# A nanobody against a DHHA1 domain-containing protein

The nanobody covered a patch of β-strands on a DHHA1 domain-containing protein from Gammaproteobacteria, with a glycine-rich loop along one edge and a helical stretch nearby. All structures and binding outcomes here came from computational prediction, and none was measured.

Target sequence: MKRRLVIGGHDVPVASLPYTLTSDAGHLMAQGETFAACYWDTPDGRVFSLRSADEGLDVSEIAKQYGGGGHRNASGFRVPFGHELTK

Starting nanobody: QVQLVESGGGVVQAGGSLRLSCAASGSIYGIVSSAWYRQAPGNVRRLVAAINSEGRPINYEDSVRGRFTISRDNAENTVSLQMNSLKPEDTAIYYCNVLVTGRPSKALVDSWGQGTQVTVSS

Co-folded model of the target and the binder:
Amino acid sequence: MKRRLVIGGHDVPVASLPYTLTSDAGHLMAQGETFAACYWDTPDGRVFSLRSADEGLDVSEIAKQYGGGGHRNASGFRVPFGHELTK
Amino acid sequence: QVQLVESGGGVVQAGGSLRLSCAASGSIYGIVSSAWYRQAPGNVRRLVAAINSEGRPINYEDSVRGRFTISRDNAENTVSLQMNSLKPEDTAIYYCNVLVTGRPSKALVDSWGQGTQVTVSS
């Protein structure tokens, strides 16, 4: 099932996946998009993995808006449960 | 694989200070975000302080504002929590949490320390 969320003001594809799969899946999902996100849940909140193609956005700038960071094409952040991105 | 080494806990009198440290190692590019959590007896684990990849604090629990300072050292992959003016209510197990990018794929890894006890006596 395909899902989309607005993250950092961008409507992007999102998937819930085990963290071991998020890098490869995220890169595939990001083709033709500004970026893509995968997430997994922990007892302490939701972790988002962001991926972009070189043609896409710098996802470190997106992740910083949520207190995270990383690399241009591979970044992430955590939000607590109750946050709008956990709905 | 990511390893976290926490240190700096212990027993201290009210009004005293402690500095917690958490060093991340392993096959990583670096820490992208980190936080300290604490769990008091009979309570759920709660966020104390968080810091972003640029070293800017982004959140403090209201009860610790002005007393605790979170900081990071990117060269050492270390996150620290300076705890001043300690109160008995600060007694808890403190956990380091880091979100890192692992080598070589830049996969995100969410890693937690085993916890360090802080006990503040009155």

Numbering runs sequentially along each chain and follows no antibody scheme. Each step mutated the reference, meaning the best nanobody so far, and was compared with it.

## The strands and the glycine-rich loop

Step 1 put leucine in place of Ile58 (CDR2) and serine in place of Leu108 (CDR3), and predicted recognition of the target was much poorer. Ile58 had rested against the target's Gly67, and Leu108 against its Ser49, Ser75 and Gly76. The variant had no reliable pose. Serine may have left that strand surface uncovered, though either mutation could have been responsible.

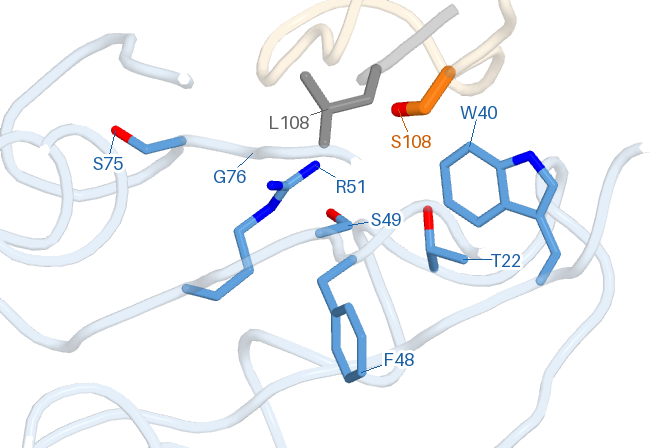
Serine in place of Leu108 near the target's Trp40, Ser49 and Gly76, with the old side chain gray, the new one orange and target residues blue. Here and below, any dashes link polar atoms that lie close in one sampled model; the text counts only contacts that most of the models share.

In step 2, with alanine in place of Val32 (CDR1) and tyrosine in place of Asp110 (CDR3), the modelled interaction was greatly weakened. Val32 had touched the target's Gly69, while Asp110 had formed a salt bridge with its Arg78. No trustworthy complex emerged, but tyrosine lacks the charge for that pairing.

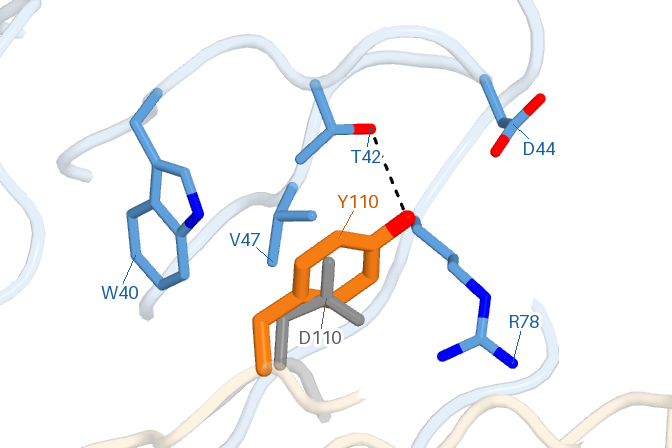
Tyrosine in place of Asp110, with the target's Asp44, Val47 and Arg78.

Step 3 introduced proline in place of Ser105 and leucine in place of Lys106, and predicted binding declined sharply. Lys106 had lain against the target's His71 and Ala74, its backbone hydrogen-bonding to Arg51; Ser105 only grazed the target. Proline's rigidity could have distorted this part of CDR3, although the placement was too uncertain to tell.

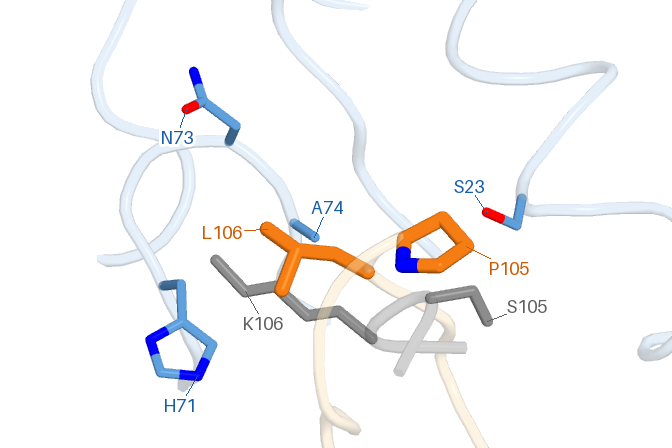
Proline in place of Ser105 and leucine in place of Lys106, with the target's Ser23, His71 and Ala74.

Step 4, aspartate in place of Asn97 and tyrosine in place of Thr101, gave a far weaker binder by the model's reckoning. In CDR3, Asn97 had brushed the target's Arg78, and Thr101 had touched and hydrogen-bonded to its His71. No dependable pose remained; perhaps the aromatic ring was too bulky there.

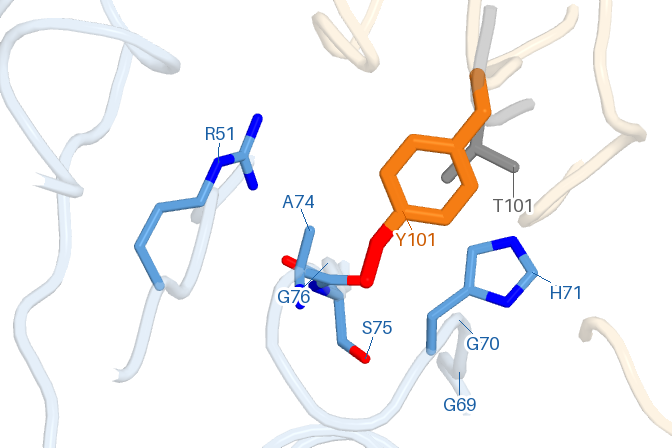
Tyrosine in place of Thr101, with the target's Arg51, His71 and Ala74.

For step 5, serine in place of Asn52 and tryptophan in place of Ser53, the computed outcome was a large loss. Asn52 had met the target's Gly67, and Ser53 had skimmed its Lys64, Gly68 and Gly69. Tryptophan might have crowded CDR2 against that loop, but there was no credible pose to check.

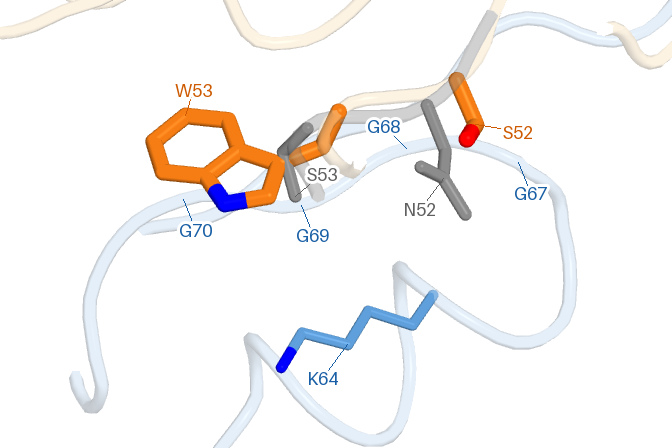
Serine in place of Asn52 and tryptophan in place of Ser53, with the target's Lys64 and Gly67 through Gly70.

With alanine in place of Tyr29 (CDR1) and valine in place of Leu108, the step 6 nanobody was expected to bind much worse. Both side chains became shorter, one opposite the target's His71 and the other over its strands. The variant could not be placed convincingly, and the two effects were inseparable.

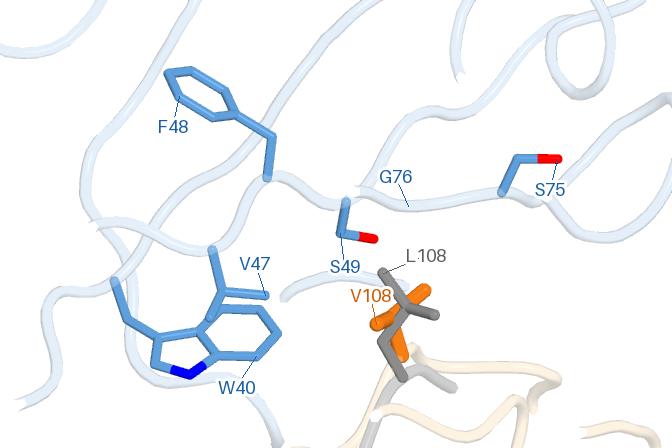
Valine in place of Leu108, with the target's Trp40, Ser49 and Gly76.

In step 7, with asparagine in place of both Ser53 and Leu99, predicted recognition was far poorer. Ser53 had made little contact, but Leu99 in CDR3 had nestled against the target's Val47 and Phe77. The pose became unreliable, possibly because a polar amide suited those greasy neighbours badly.

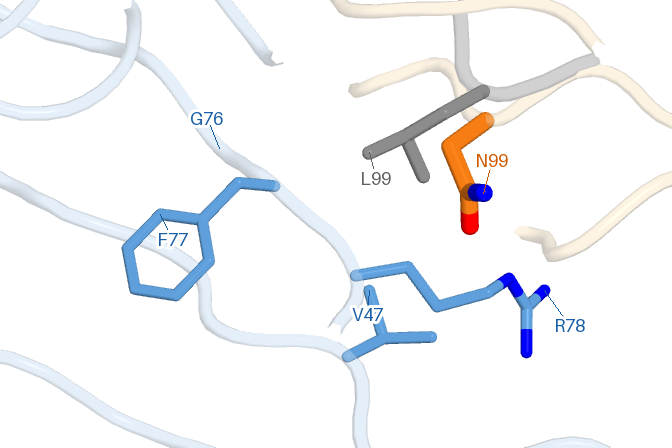
Asparagine in place of Leu99, overlaid on the reference pose, with the target's Val47 and Phe77.

## CDR3 beside the helical stretch

Step 8 placed aspartate alone in place of Ala107, and the modelled interaction was severely weakened. Alanine had only just reached the target's Arg51. An acid near arginine might look attractive, yet no reliable complex formed, and the contacts did not explain why.

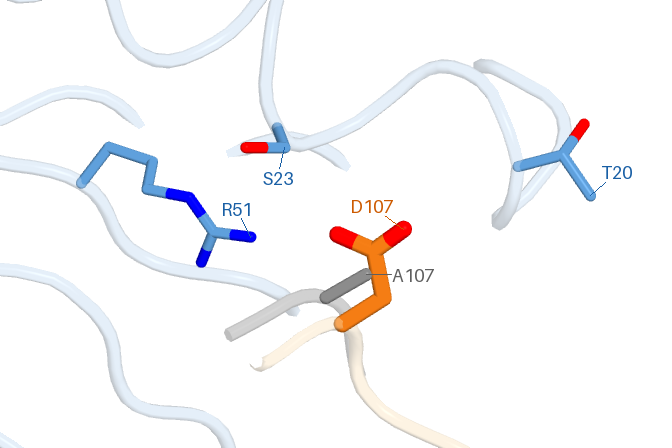
Aspartate in place of Ala107, with the target's Thr20, Ser23 and Arg51.

When step 9 introduced glutamine in place of Ala107, predicted binding improved. Glutamine reached the target's Tyr19, which alanine had not. The binder's Ser105 also gained a backbone hydrogen bond to the target's Ser23, and its Leu108 met the target's Trp40. A longer, neutral side chain apparently suited this spot, and the variant became the reference.

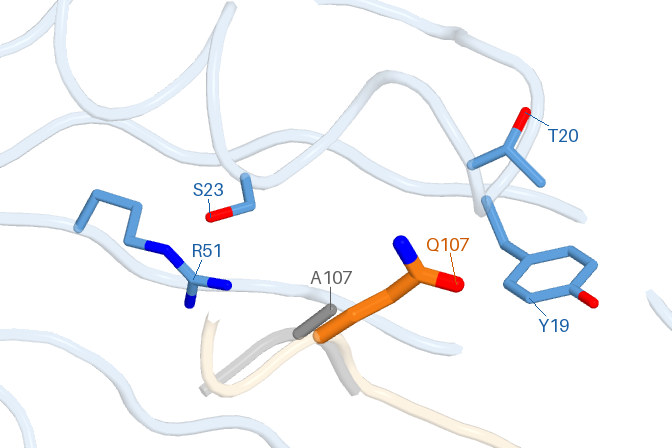
Glutamine in place of Ala107, with the target's Tyr19, Thr20, Ser23 and Arg51.

## Around the target's His71 and back across the strands

Step 10, phenylalanine in place of Thr101, yielded a much weaker binder in the model. The ring touched the target's His71, Ala74 and Ser75, but threonine's hydrogen bond was gone. The binder's Lys106 also lost contact with His71 and Ala74, although its Val109 gained the target's Tyr19. The ring seemed to have displaced a neighbour to make its own contacts.

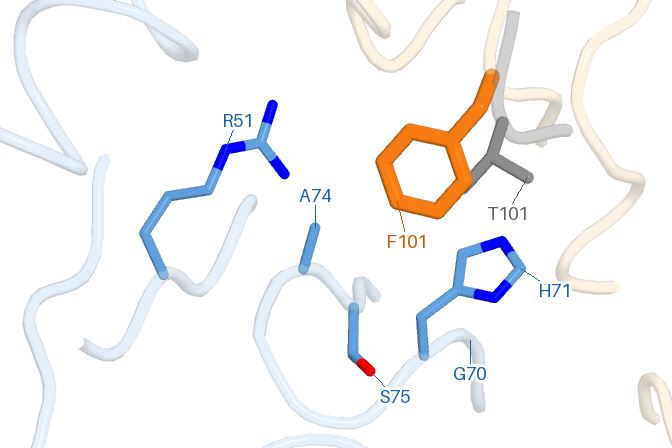
Phenylalanine in place of Thr101, with the target's His71, Ala74 and Ser75.

The computed result of step 11, aspartate in place of Asn52 and alanine in place of Leu108, was a heavy loss. It added charge beside the target's Gly67 and removed most of the side chain covering its Trp40, Ser49 and Gly76. No credible pose survived, and either change could have contributed.

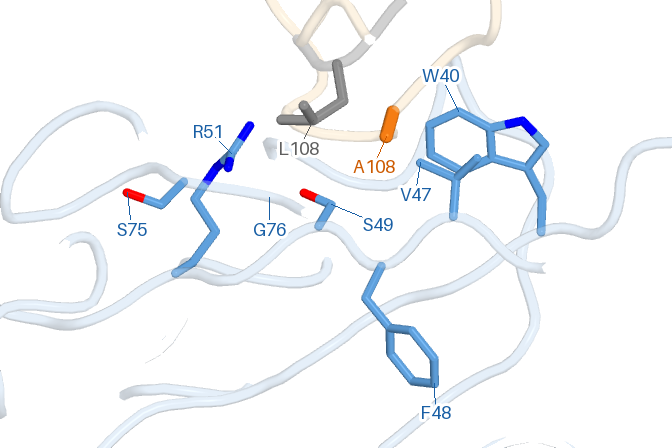
Alanine in place of Leu108, overlaid on the reference pose, with the target's Trp40, Ser49 and Gly76.

With leucine in place of Val109 and asparagine in place of Asp110, the step 12 variant was predicted to bind far worse. Val109 had lain at the fringe of the target's Tyr19. Asparagine kept aspartate's shape without its charge, so losing the salt bridge to the target's Arg78 was a reasonable suspect, though the pose was uncertain.

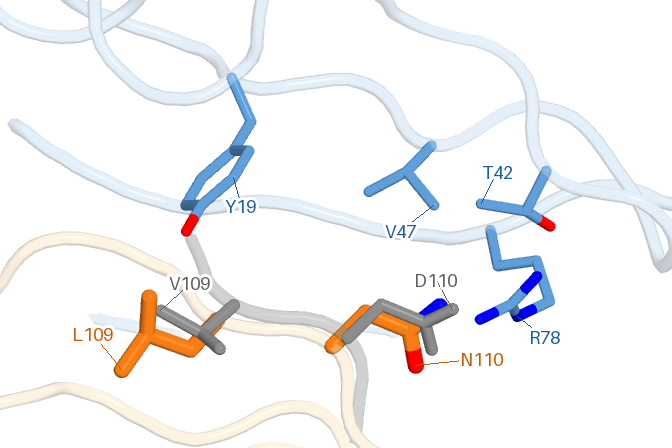
Leucine in place of Val109 and asparagine in place of Asp110, overlaid on the reference pose, with the target's Tyr19 and Arg78.

In step 13, with valine in place of Tyr29, modelled recognition was much poorer. Tyrosine had leaned on the target's His71, and the variant had no dependable placement. A short, branched side chain may have lacked the reach or disturbed the shape of CDR1.

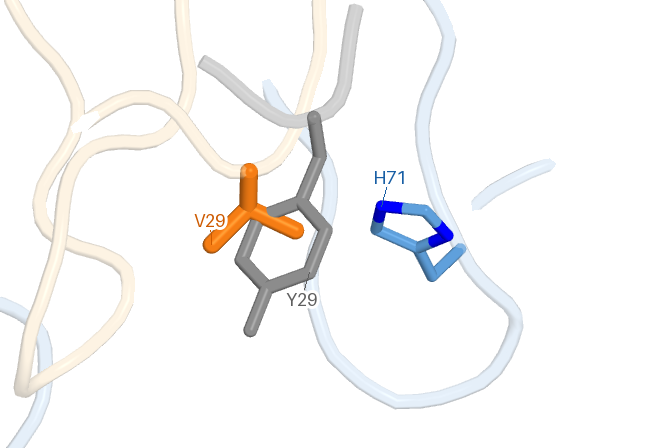
Valine in place of Tyr29, with the target's His71.

## CDR1 and CDR3 along the loop and helix

Step 14 combined alanine in place of Val32 with aspartate in place of Ser105, and the predicted interaction was strengthened. Ala32 kept its contact with the target's Gly69 and added a backbone-to-backbone hydrogen bond, perhaps because the smaller side chain let the loops approach. Asp105 retained the backbone bond to the target's Ser23 and added hydrogen bonds to Ser23, His27 and Arg51, despite the like charge of its Asp24 nearby.

The binder's Gln107 also bonded to the target's Thr20 backbone, while its Tyr29 lost contact with the target's His71. Neither mutation could be credited alone, and both were carried forward. Ala32 had also appeared in step 2, which cast further suspicion on Tyr110 there.

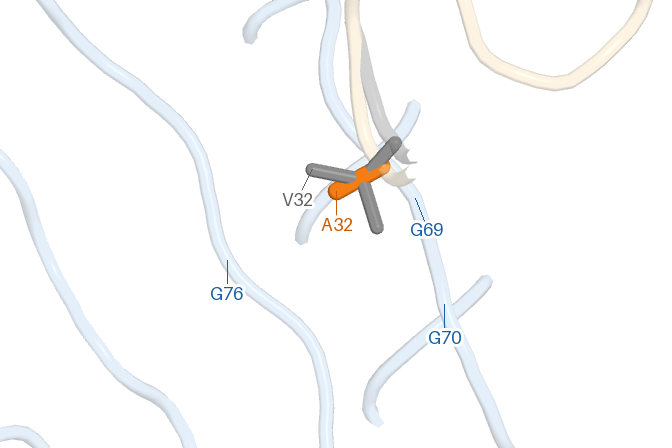
Alanine in place of Val32, with the target's Gly69, Gly70 and Gly76.

When step 15 introduced leucine in place of Thr101 and serine in place of Lys106, computed binding improved. Leu101 traded the target's His71 for Ala74, and Ser106 kept only the backbone bond to its Arg51. The binder's Tyr29 returned to His71, adding a backbone hydrogen bond. Its Ala32 shifted its packing from the target's Gly69 to Gly76, and its Asp105 gave up one bond each to Ser23 and Arg51.

Shortening residue 106 may have made room for leucine, where phenylalanine had seemed to compete with lysine. The pair entered the reference together.

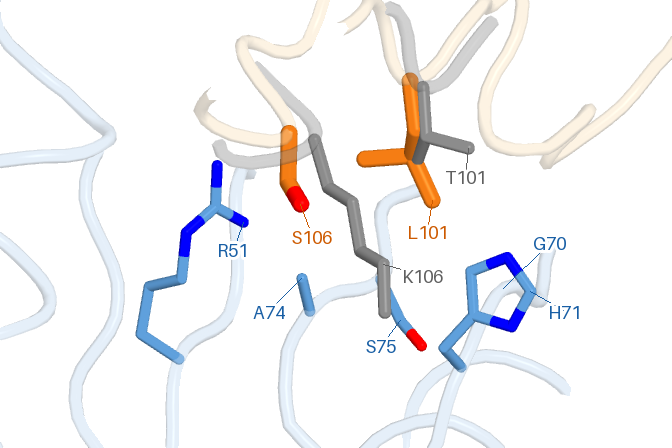
Leucine in place of Thr101 and serine in place of Lys106, with the target's Arg51, His71 and Ala74.

## The rim and centre of the patch

Step 16, threonine in place of Ile58, gave about as good a binder as the reference by the model's estimate. Threonine, similarly branched, still touched the target's Gly67, and the binder's Ser53 gained contact with the target's Gly69. The site apparently tolerated some polarity, but the mutation was not kept.

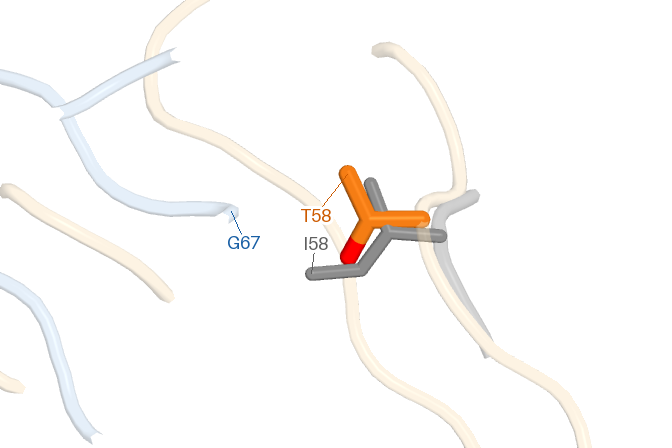
Threonine in place of Ile58, with the target's Gly67.

For step 17, methionine in place of Leu108, the predicted outcome was a loss. Methionine still met the target's Trp40 and Gly76 but no longer its Ser49. This was the only mutation tested alone here, and it suggested that leucine's branched shape mattered beyond hydrophobicity. Leucine stayed.

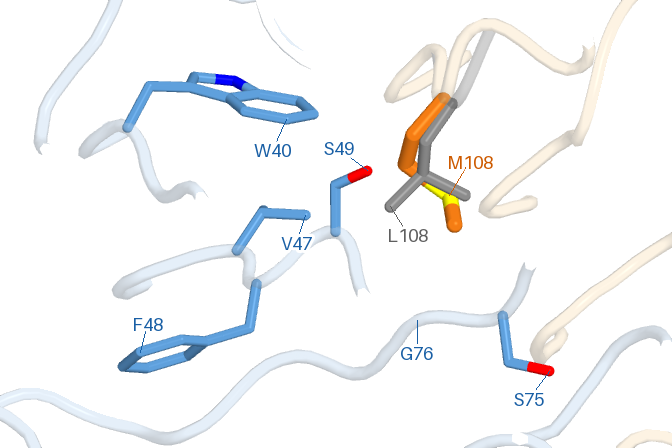
Methionine in place of Leu108, with the target's Trp40, Ser49 and Gly76.

With glutamine in place of Tyr29, the step 18 nanobody was expected to bind about the same. The backbone bond to the target's His71 survived without the ring's packing. The binder's Leu108 gained the target's Val47, while its Leu101 lost the target's Ala74. The ring therefore seemed dispensable in this background, but the reference was unchanged.

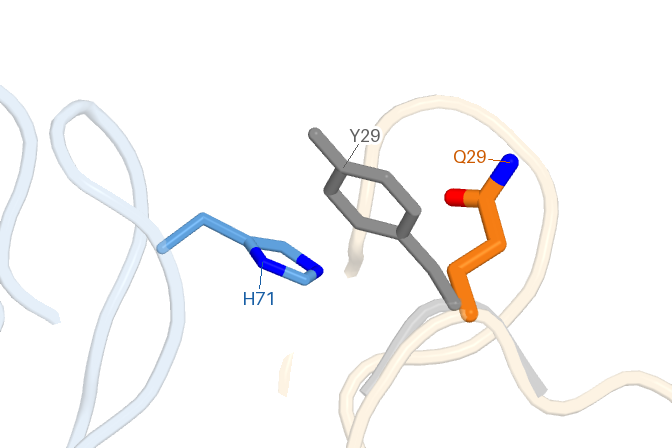
Glutamine in place of Tyr29, with the target's His71.

## The whole interface

The best design came from step 15 and carried Ala32, Leu101, Asp105, Ser106 and Gln107. It was predicted to bind far better than the starting nanobody, with a confidently modelled interface.

Final nanobody: QVQLVESGGGVVQAGGSLRLSCAASGSIYGIASSAWYRQAPGNVRRLVAAINSEGRPINYEDSVRGRFTISRDNAENTVSLQMNSLKPEDTAIYYCNVLVLGRPDSQLVDSWGQGTQVTVSS

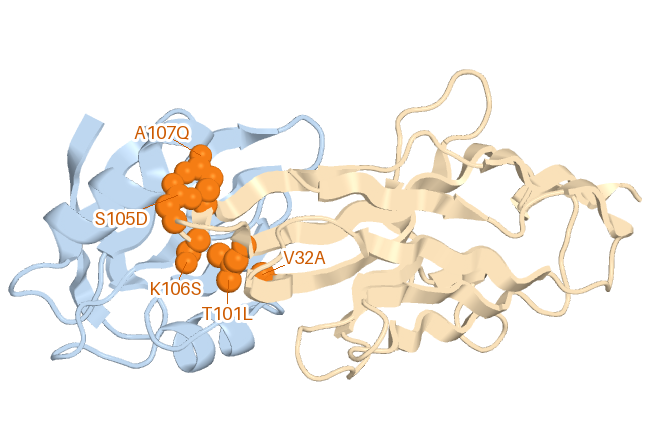
The final complex, with the target pale blue, the binder pale orange and side chains differing from the start as orange spheres.

The predictions favored a CDR3 that covered the target's strands with leucines: Leu108 on Trp40, Ser49 and Gly76, and Leu99 on Val47 and Phe77. Salt bridges flanked them, joining the binder's Asp110, Arg45 and Glu54 to the target's Arg78, Asp44 and Lys64, respectively. The latter two bridges went untested, and Leu99 and Asp110 were changed only alongside other mutations.

At the edges, the predictions favored neutral glutamine at binder position 107 against the target's Tyr19 and Thr20. They also favored two pairs: small Ala32 with Asp105, whose backbones bonded to the target's Gly69 and Ser23, and aliphatic Leu101 with short Ser106. Threonine at 58 and glutamine at 29 were tolerated. They argued against aromatic rings at 101 beside Lys106, aspartate at 107, valine at 29, replacing Leu108 and, less directly, removing the charge at 110.